Tuning a minibinder against valine--tRNA ligase

The starting design is a 70-residue minibinder of three helices, with the middle one lying along a largely hydrophobic surface of valine--tRNA ligase from Enterobacteriaceae. All structures and outcomes here come from computation, and none from experiment.

The target sequence, which may be one domain of the enzyme, is: MELLLRGCSADAERRVNENRGFLQTLARLESITVLPADDKGPVSVTKIIDGAELLIPMAGLINKEDELARLAKEVAKIEGEISRIENKLANEGFVGRAPEAVIAKEREKLEGYAEAKAKLIEQQAVIAAL

The starting binder is: SLKKALKEAKKEFKEFFKEQRKKYPYPEEFDKPILQVFIPVAFVLNRPPKVPEKKIKELEKALEELKKEN

Predicted starting complex, target first:
């Protein structure tokens, strides 16, 4: 596992350097790197401790291909549900026979699935850019 | 006490990991390894360079207990 530090004070950087072997052994780190404060860094799990930013690169935590495949399956499942509802609402027999409350519920489901799909597509873009 | 502080830290980190996964869906199995990085780094950032042996052993014990909980 890799650790990046951003925004370290001189004292914080000194403490890390003086304890580098202890930290790398105890935390099982392959490296500890101090970044310039204005370095954007990789997409990471980030936490602020005593004013210093601790970054653990996401690329080391996620299998990119496996995660993209999982997201693609979730998108395909949601697209199937959207299609099923759209076909139901396009059926004049159903729309003409079903209570108004049932039709409204189907439209709510469709909106919910559309929002979920949009979120998954956003996640795909984040993971693809890793 | 160390036990109370560890309990409070685990509660704080539970919320932290929940928020982080909203941004990036990494597997929950990494929460414990990530915590095992953050705790000793926090200890170093808040402590003098030379740490009493007693405090080091307390930290090692706390990390071992954390490893066993998952």
């Amino acid at each position: 596992m890799e650790l990046l530090l951003r925004g370290c004070s001189a004292d914080a950087e000194r403490r890390v350097n003086e304890n580098r072997g202890f930290l790398q052994t105890l935390a099982r780190l392959e490296s500890i790197t101090v970044l310039p404060a204005d370095d954007k860094g990789p997409v990471s799990v980030t936490k602020i401790i005593d004013g210093a930013e601790l970054l653990i690169p996401m690329a080391g935590l996620i299998n990119k291909e496996d995660e993209l495949a999982r997201l693609a399956k979730e998108v395909a499942k949601i697209e199937g549900e959207i299609s099923r509802i759209e076909n139901k609402l396009a059926n004049e027999g159903f729309v003409g026979r079903a209570p108004e409350a049932v039709i409204a519920k189907e439209r709510e489901k469709l909106e919910g699935y559309a929002e979920a799909k949009a979120k998954l597509i956003e996640q795909q873009a984040v993971i693809a850019a890793l | 006490s160390l036990k109370k502080a560890l309990k409070e830290a685990k509660k704080e980190f539970k919320e932290f990991f929940k928020e982080q996964r909203k941004k990036y869906p990494y597997p929950e199995e990494f929460d414990k390894p990530i915590l095992q990085v953050f705790i000793p780094v926090a200890f170093v950032l808040n402590r003098p360079p030379k740490v009493p042996e007693k405090k080091i052993k307390e930290l090692e014990k706390a990390l071992e207990e954390l490893k066993k909980e998952n």

On binder helix 2, I34, V37, F38 and V41 cover target strand residues including L3, V45, L54 and I56. Helix 1 rests F16 on the target's V45, T46 and K47, and the following loop sets Y24 and Y26 against target M58. Helix 3 leans on the target helix carrying F22 and L26. Each candidate makes substitutions in the running best, initially this binder, and is compared with it.

Consider P49G, in the loop after binder helix 2, where proline only grazes target R14, E18 and N19. Relative to the running best, predicted affinity is raised, and the substitution is carried forward. The backbones of binder G49 and V51 now hydrogen-bond to target N19, and V51 meets target F22, although binder E12 loses its salt bridge to target K47. Glycine's flexibility probably lets the loop settle closer.

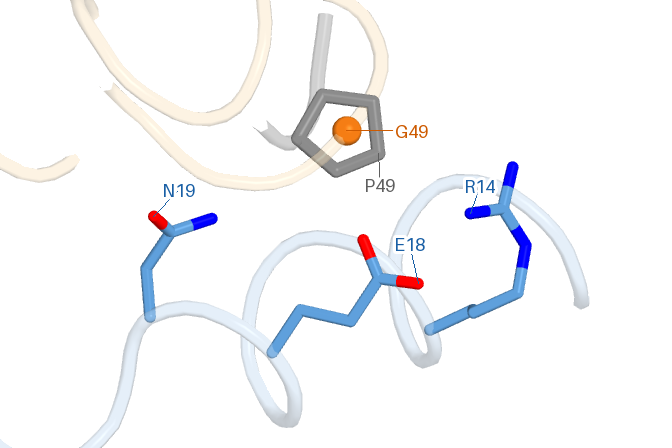
P49G is shown near target R14, E18 and N19, with the old side chain gray, the new residue orange and target residues blue. Each close-up shows one of several predicted models, with close polar atoms joined by dashes; the text follows the consensus of the predictions, so the two can differ.

The next candidate combines F16L, Q36E and V37T. Binder F16 lies along target V45 to K47, Q36 hydrogen-bonds to the target L26 backbone, and V37 sits among target L3, A27, L29 and I56. Honestly, this mutant looks like a step backward in the prediction. Leucine reaches only target K47, glutamate loses the hydrogen bond, and threonine brings a hydroxyl among valine's nonpolar neighbors. Any of these could contribute.

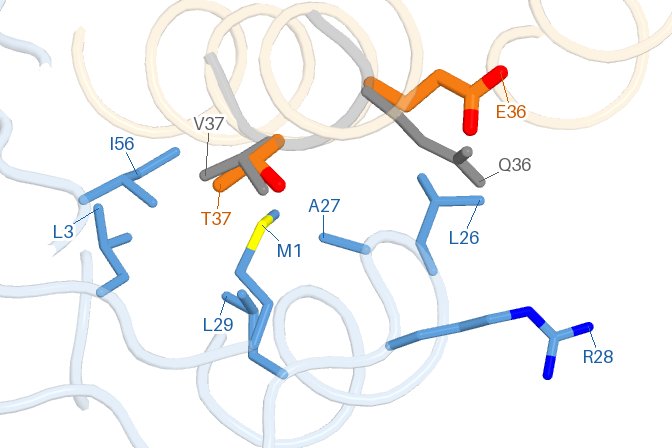
V37T and Q36E are shown with target L3, L26, A27, L29 and I56.

V51G, I56L and E60R alter the binder's second loop and helix 3. Binder V51 bonds to target N19 and shares target F22 with binder I56, while E60 touches target L26. Predicted binding deteriorates. None of the new residues holds a steady contact, and binder G49 lets go of target N19, suggesting that this whole flank loosens.

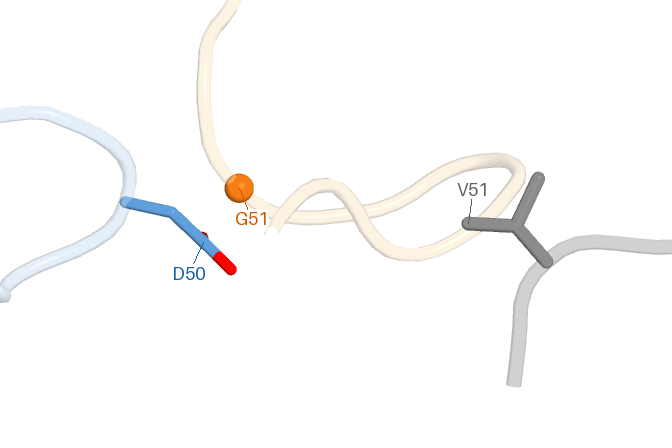
V51G is shown with target D50, the old binder laid onto the new pose.

F38Q and V44E both fall on binder helix 2. F38 contacts target K47, I49, L54 and I56, and V44 contacts target R15, N19, F22 and L23. Here the pair lowers computed binding sharply. Glutamine keeps only target K47, while glutamate hydrogen-bonds to target R15 and N19 but leaves F22. The new polar bonds apparently cannot repay the lost hydrophobic burial.

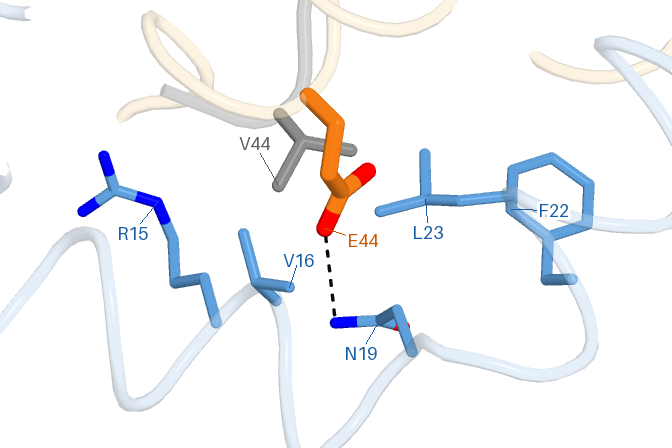
V44E is shown among target R15, V16, N19, F22 and L23.

Consider F16Y, which adds a hydroxyl to the binder ring resting on target V45, T46 and K47. Modelled affinity is lowered. Tyrosine keeps target K47 but leaves V45, and it hydrogen-bonds to the target T46 backbone while binder Q20 stops doing so. It seems to trade one hydrogen bond for another at the cost of packing.

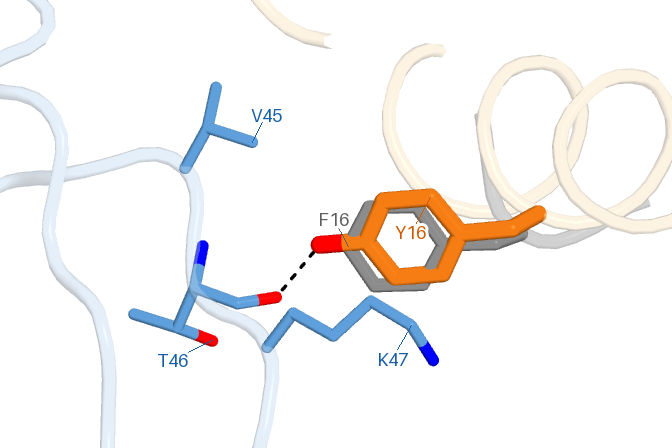
F16Y is shown beside target V45, T46 and K47.

V37I comes paired with R47Y. Binder V37 touches target L3, A27, L29 and I56, and loop residue R47 bonds through its backbone to target R15. This mutant looks like an improvement in predicted binding, and both substitutions are kept. Isoleucine retains valine's partners and adds target M1, plausibly filling the patch better. Tyrosine preserves the backbone bond and removes a positive charge near target R15, which may also help. Their shares cannot be separated.

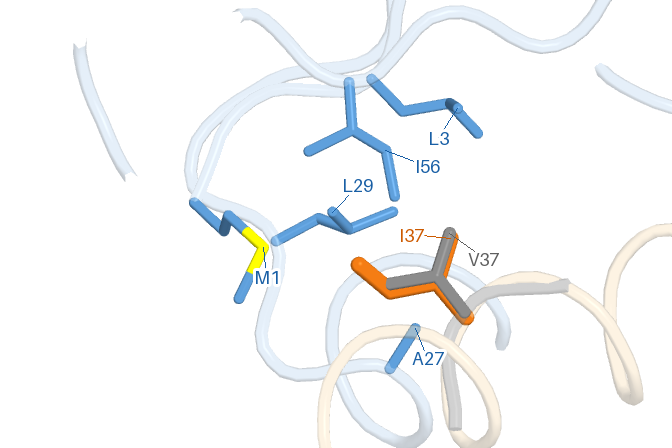
V37I is shown among target M1, L3, A27, L29 and I56.

Y24H and L45V follow. In the binder's first loop, Y24 touches target V43, M58 and V126, and on helix 2, L45 touches target A12 and I49. Computed binding deteriorates. Histidine no longer reaches target V126, and valine keeps only the backbone bond to target R15. Both smaller side chains probably leave nonpolar surface uncovered.

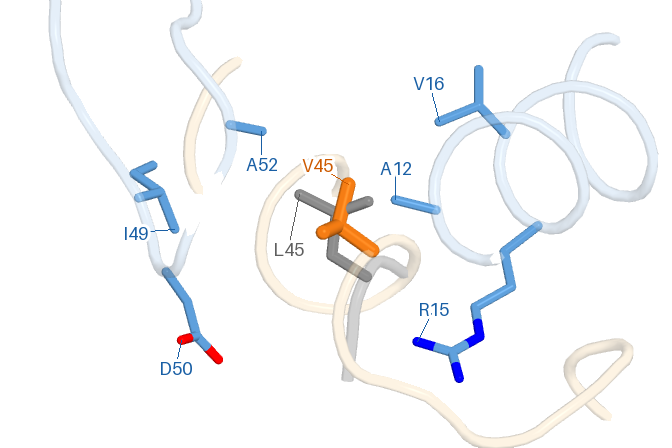
L45V is shown with target A12, R15, V16, I49, D50 and A52.

Another candidate brings together P27R, V51H and E60Y. Binder P27 brushes target L61, V51 engages target N19 and F22, and E60 rests on target L26. Here the substitutions lower predicted binding. Arginine gains a salt bridge to target E67 but sits near the like-charged R70, histidine has no steady partner, and tyrosine stays on target L26. Charge repulsion and the lost loop contacts may outweigh the gain.

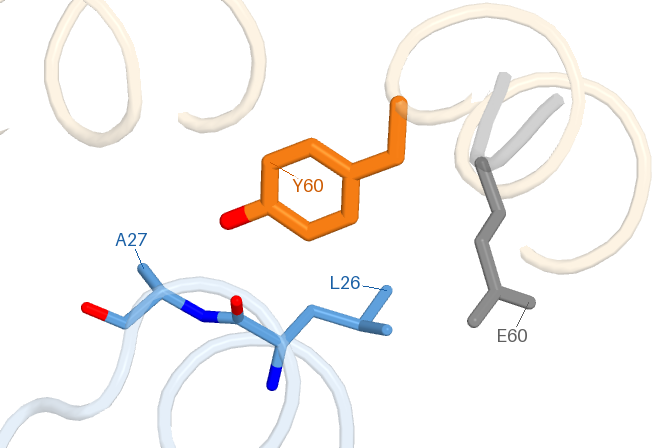
E60Y is shown next to target L26 and A27.

Consider L59K, on binder helix 3, where leucine leans against target L26. Relative to the running best, expected affinity is lowered. Lysine hardly reaches that residue, and binder V51 loses its packing against target N19 and F22. A charged side chain seems a poor replacement along this hydrophobic edge.

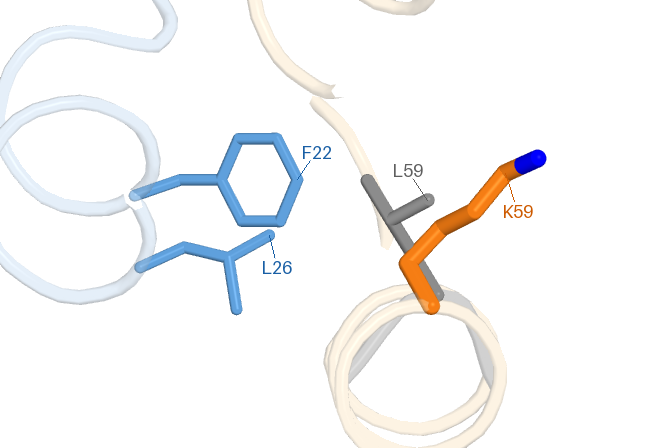
L59K is shown with target F22 and L26.

P25E changes a residue in the binder's first loop that only skims target I62, E67 and R70. Honestly, the mutant looks like a step backward in the model. Glutamate skims the same residues, so the contacts do not explain the result.

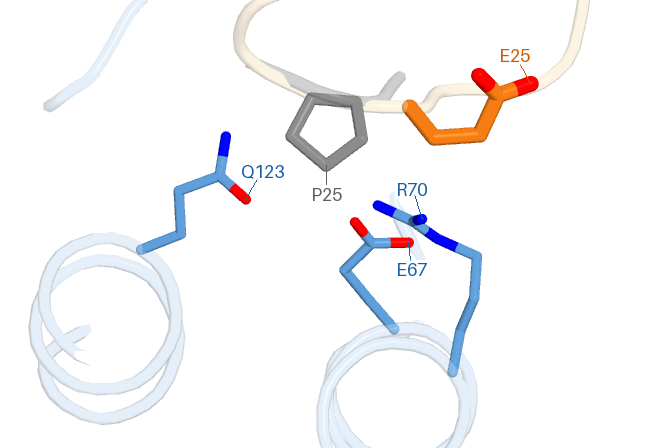
P25E is shown near target E67, R70 and Q123.

P40K, A42P and L45W all lie on binder helix 2, where P40 touches target L26, A42 touches target I49, and L45 touches target A12 and I49. Predicted binding improves, and all three join the running best. Lysine stays against target L26 and hydrogen-bonds to its backbone, while proline adds target L54. Tryptophan spans target L5, A12, A52 and L54 and keeps the backbone bond to R15. Fuller hydrophobic coverage is a likely reason, though no single substitution can be credited.

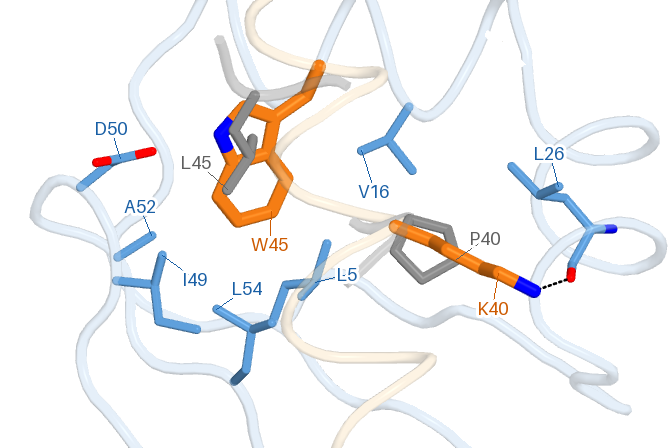
L45W and P40K are shown with target L5, V16, L26, I49, A52 and L54.

I34E replaces a binder helix 2 residue nestled against target M1, V45 and I56. Here the substitution lowers predicted binding greatly, and the binder can no longer be placed reliably. Burying a carboxylate among nonpolar side chains probably costs too much.

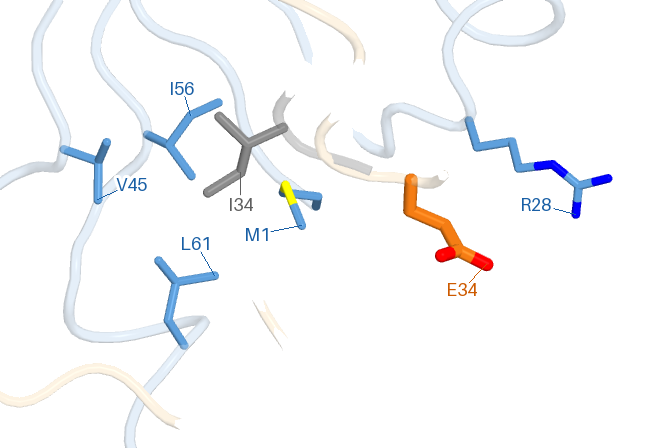
I34E is laid onto the earlier design's pose near target M1, V45, I56 and L61.

Consider F16M, K40P and E60M. Binder F16 covers target V45 to K47, while K40 and E60 both contact target L26. Computed affinity is lowered by a large margin, with no trustworthy bound arrangement to inspect. Losing the aromatic ring and lysine's hydrogen bond may both matter. Earlier designs accommodate binder P40, but it now shares a helical turn with P42, which could distort the helix.

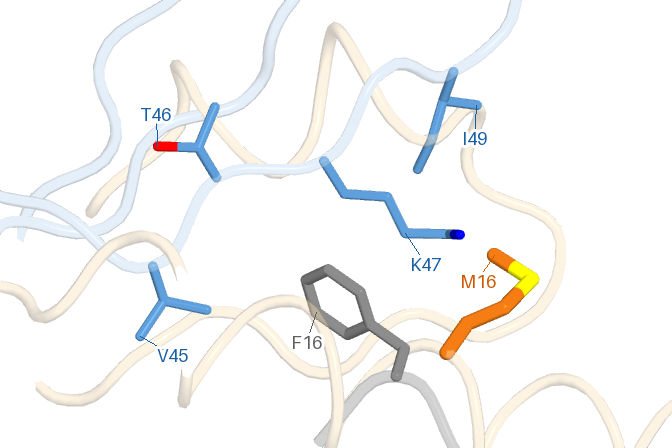
F16M is laid onto the earlier design's pose beside target V45, T46, K47 and I49.

I34V trims one carbon from the binder side chain that meets target M1, V45 and I56. This mutant looks like a step backward in predicted affinity. Valine retains only target I56. The loss is milder than with glutamate, suggesting that the site needs both nonpolar character and reach.

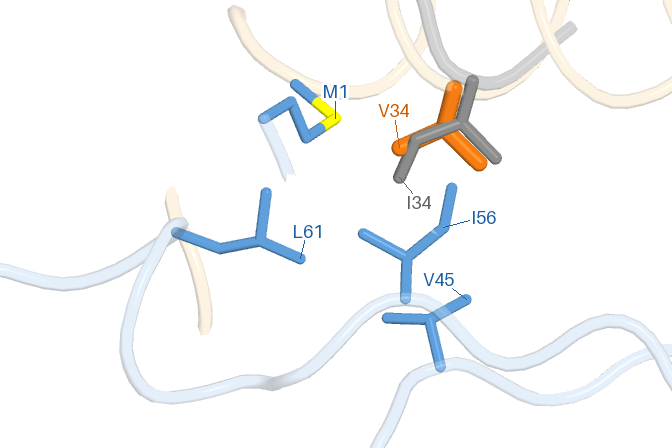
I34V is shown with target M1, V45, I56 and L61.

F38S changes the ring at the center of binder helix 2, which lies on target K47, I49, L54 and I56. Modelled binding deteriorates severely, and no dependable complex emerges. Serine is presumably too small and polar to cover this patch.

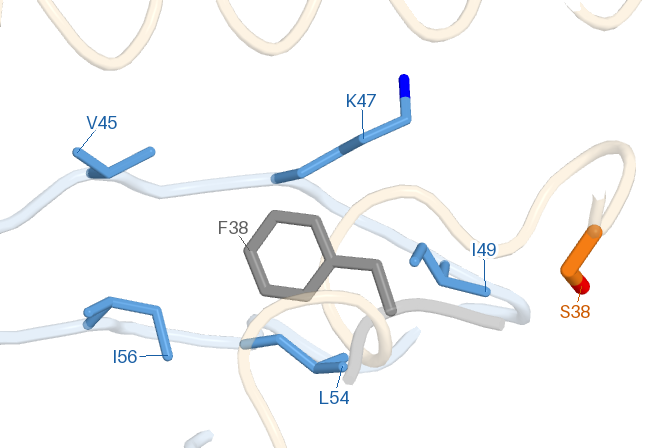
F38S is laid onto the earlier design's pose among target V45, K47, I49, L54 and I56.

F38K puts lysine in place of the same binder ring over the same target strands. Here the substitution lowers expected binding steeply, leaving the binder's placement uncertain. Lysine has length, but it would likely bring a charge into a nonpolar site beside target K47.

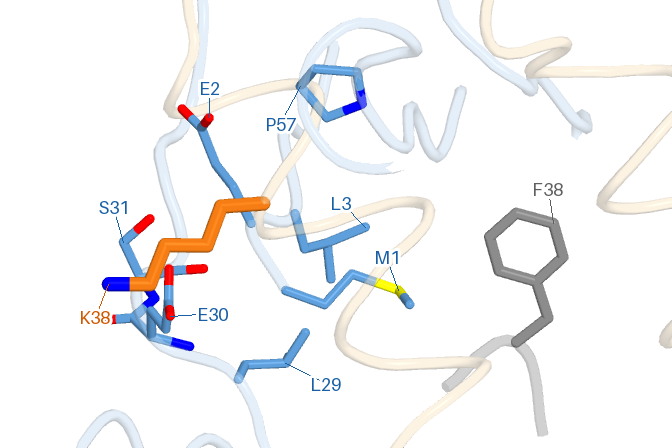
F38K is laid onto the earlier design's pose, with target M1, L3, L29 and P57 among the residues drawn.

Consider F38W, which offers target K47, I49, L54 and I56 a larger aromatic ring. Predicted affinity falls far below that of the running best. Tryptophan gains target V45 but loses I56, and binder F16 and I34 both lose contact with target V45. The extra bulk appears to displace its neighbors, so shape probably matters as well as hydrophobicity.

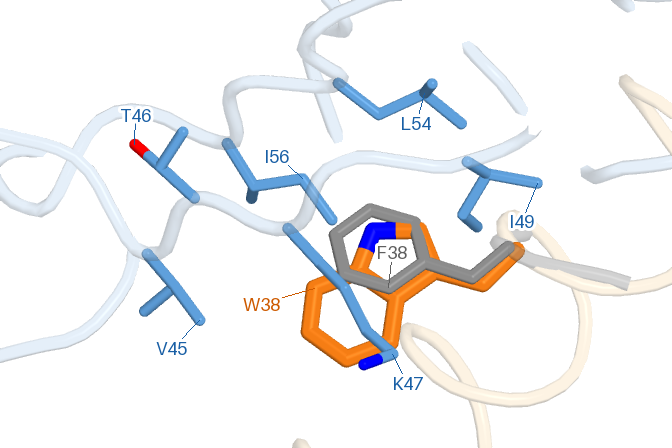
F38W is shown among target V45, T46, K47, I49, L54 and I56.

F16R returns to the binder helix 1 ring that covers target V45, T46 and K47. Honestly, this mutant looks like a large step backward in the prediction. Arginine hydrogen-bonds to the backbone and side chain of target T46 but loses the ring's packing. As with tyrosine, polar bonding seems a poor exchange for a close fit.

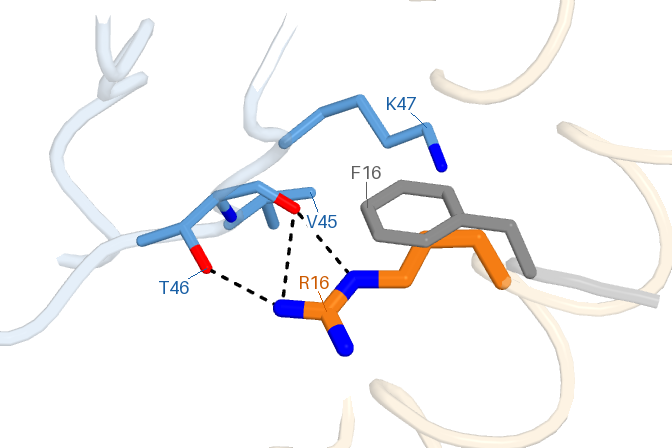
F16R is shown beside target V45, T46 and K47.

Y26N and P48Q alter both binder loops. Y26 lies against target V45, M58, L61 and I62, whereas P48 only brushes target R15. Computed binding deteriorates greatly, and the model finds no convincing way to seat the binder. Losing tyrosine's broad contact is the likelier cause, although neither substitution is tested alone.

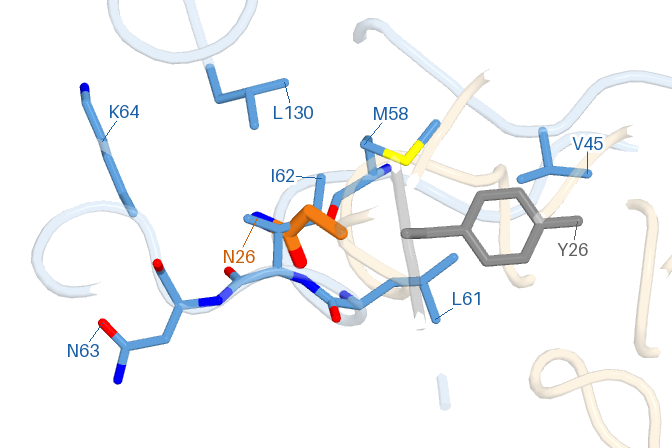
Y26N is laid onto the earlier design's pose near target V45, M58, L61 and I62.

The best design overall carries V37I, P40K, A42P, L45W, R47Y and P49G. It is predicted to bind far better than the start, with a confidently modelled interface. Its sequence is: SLKKALKEAKKEFKEFFKEQRKKYPYPEEFDKPILQIFIKVPFVWNYPGKVPEKKIKELEKALEELKKEN

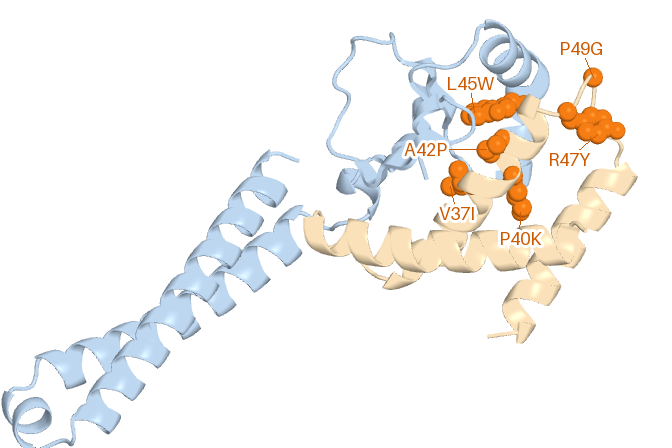
The final complex is shown with the target pale blue, the binder pale orange and the side chains that differ from the start as orange spheres.

The predictions favor a binder that covers this target's strands with closely fitted hydrophobic side chains. The clearest preferences are phenylalanine at binder positions 16 and 38 and isoleucine at 34. Combined substitutions suggest, less directly, keeping binder Y24, Y26, V44 and V51, and adopting I37 with Y47 and K40 with P42 and W45. Around the binder's edges, the predictions favor proline at 25, glycine at 49 and leucine at 59. They disfavor charge at 16, 34, 38 or 59, smaller side chains at 34 or 38, a bulkier ring at 38, and hydrogen bonds gained at the expense of nonpolar packing.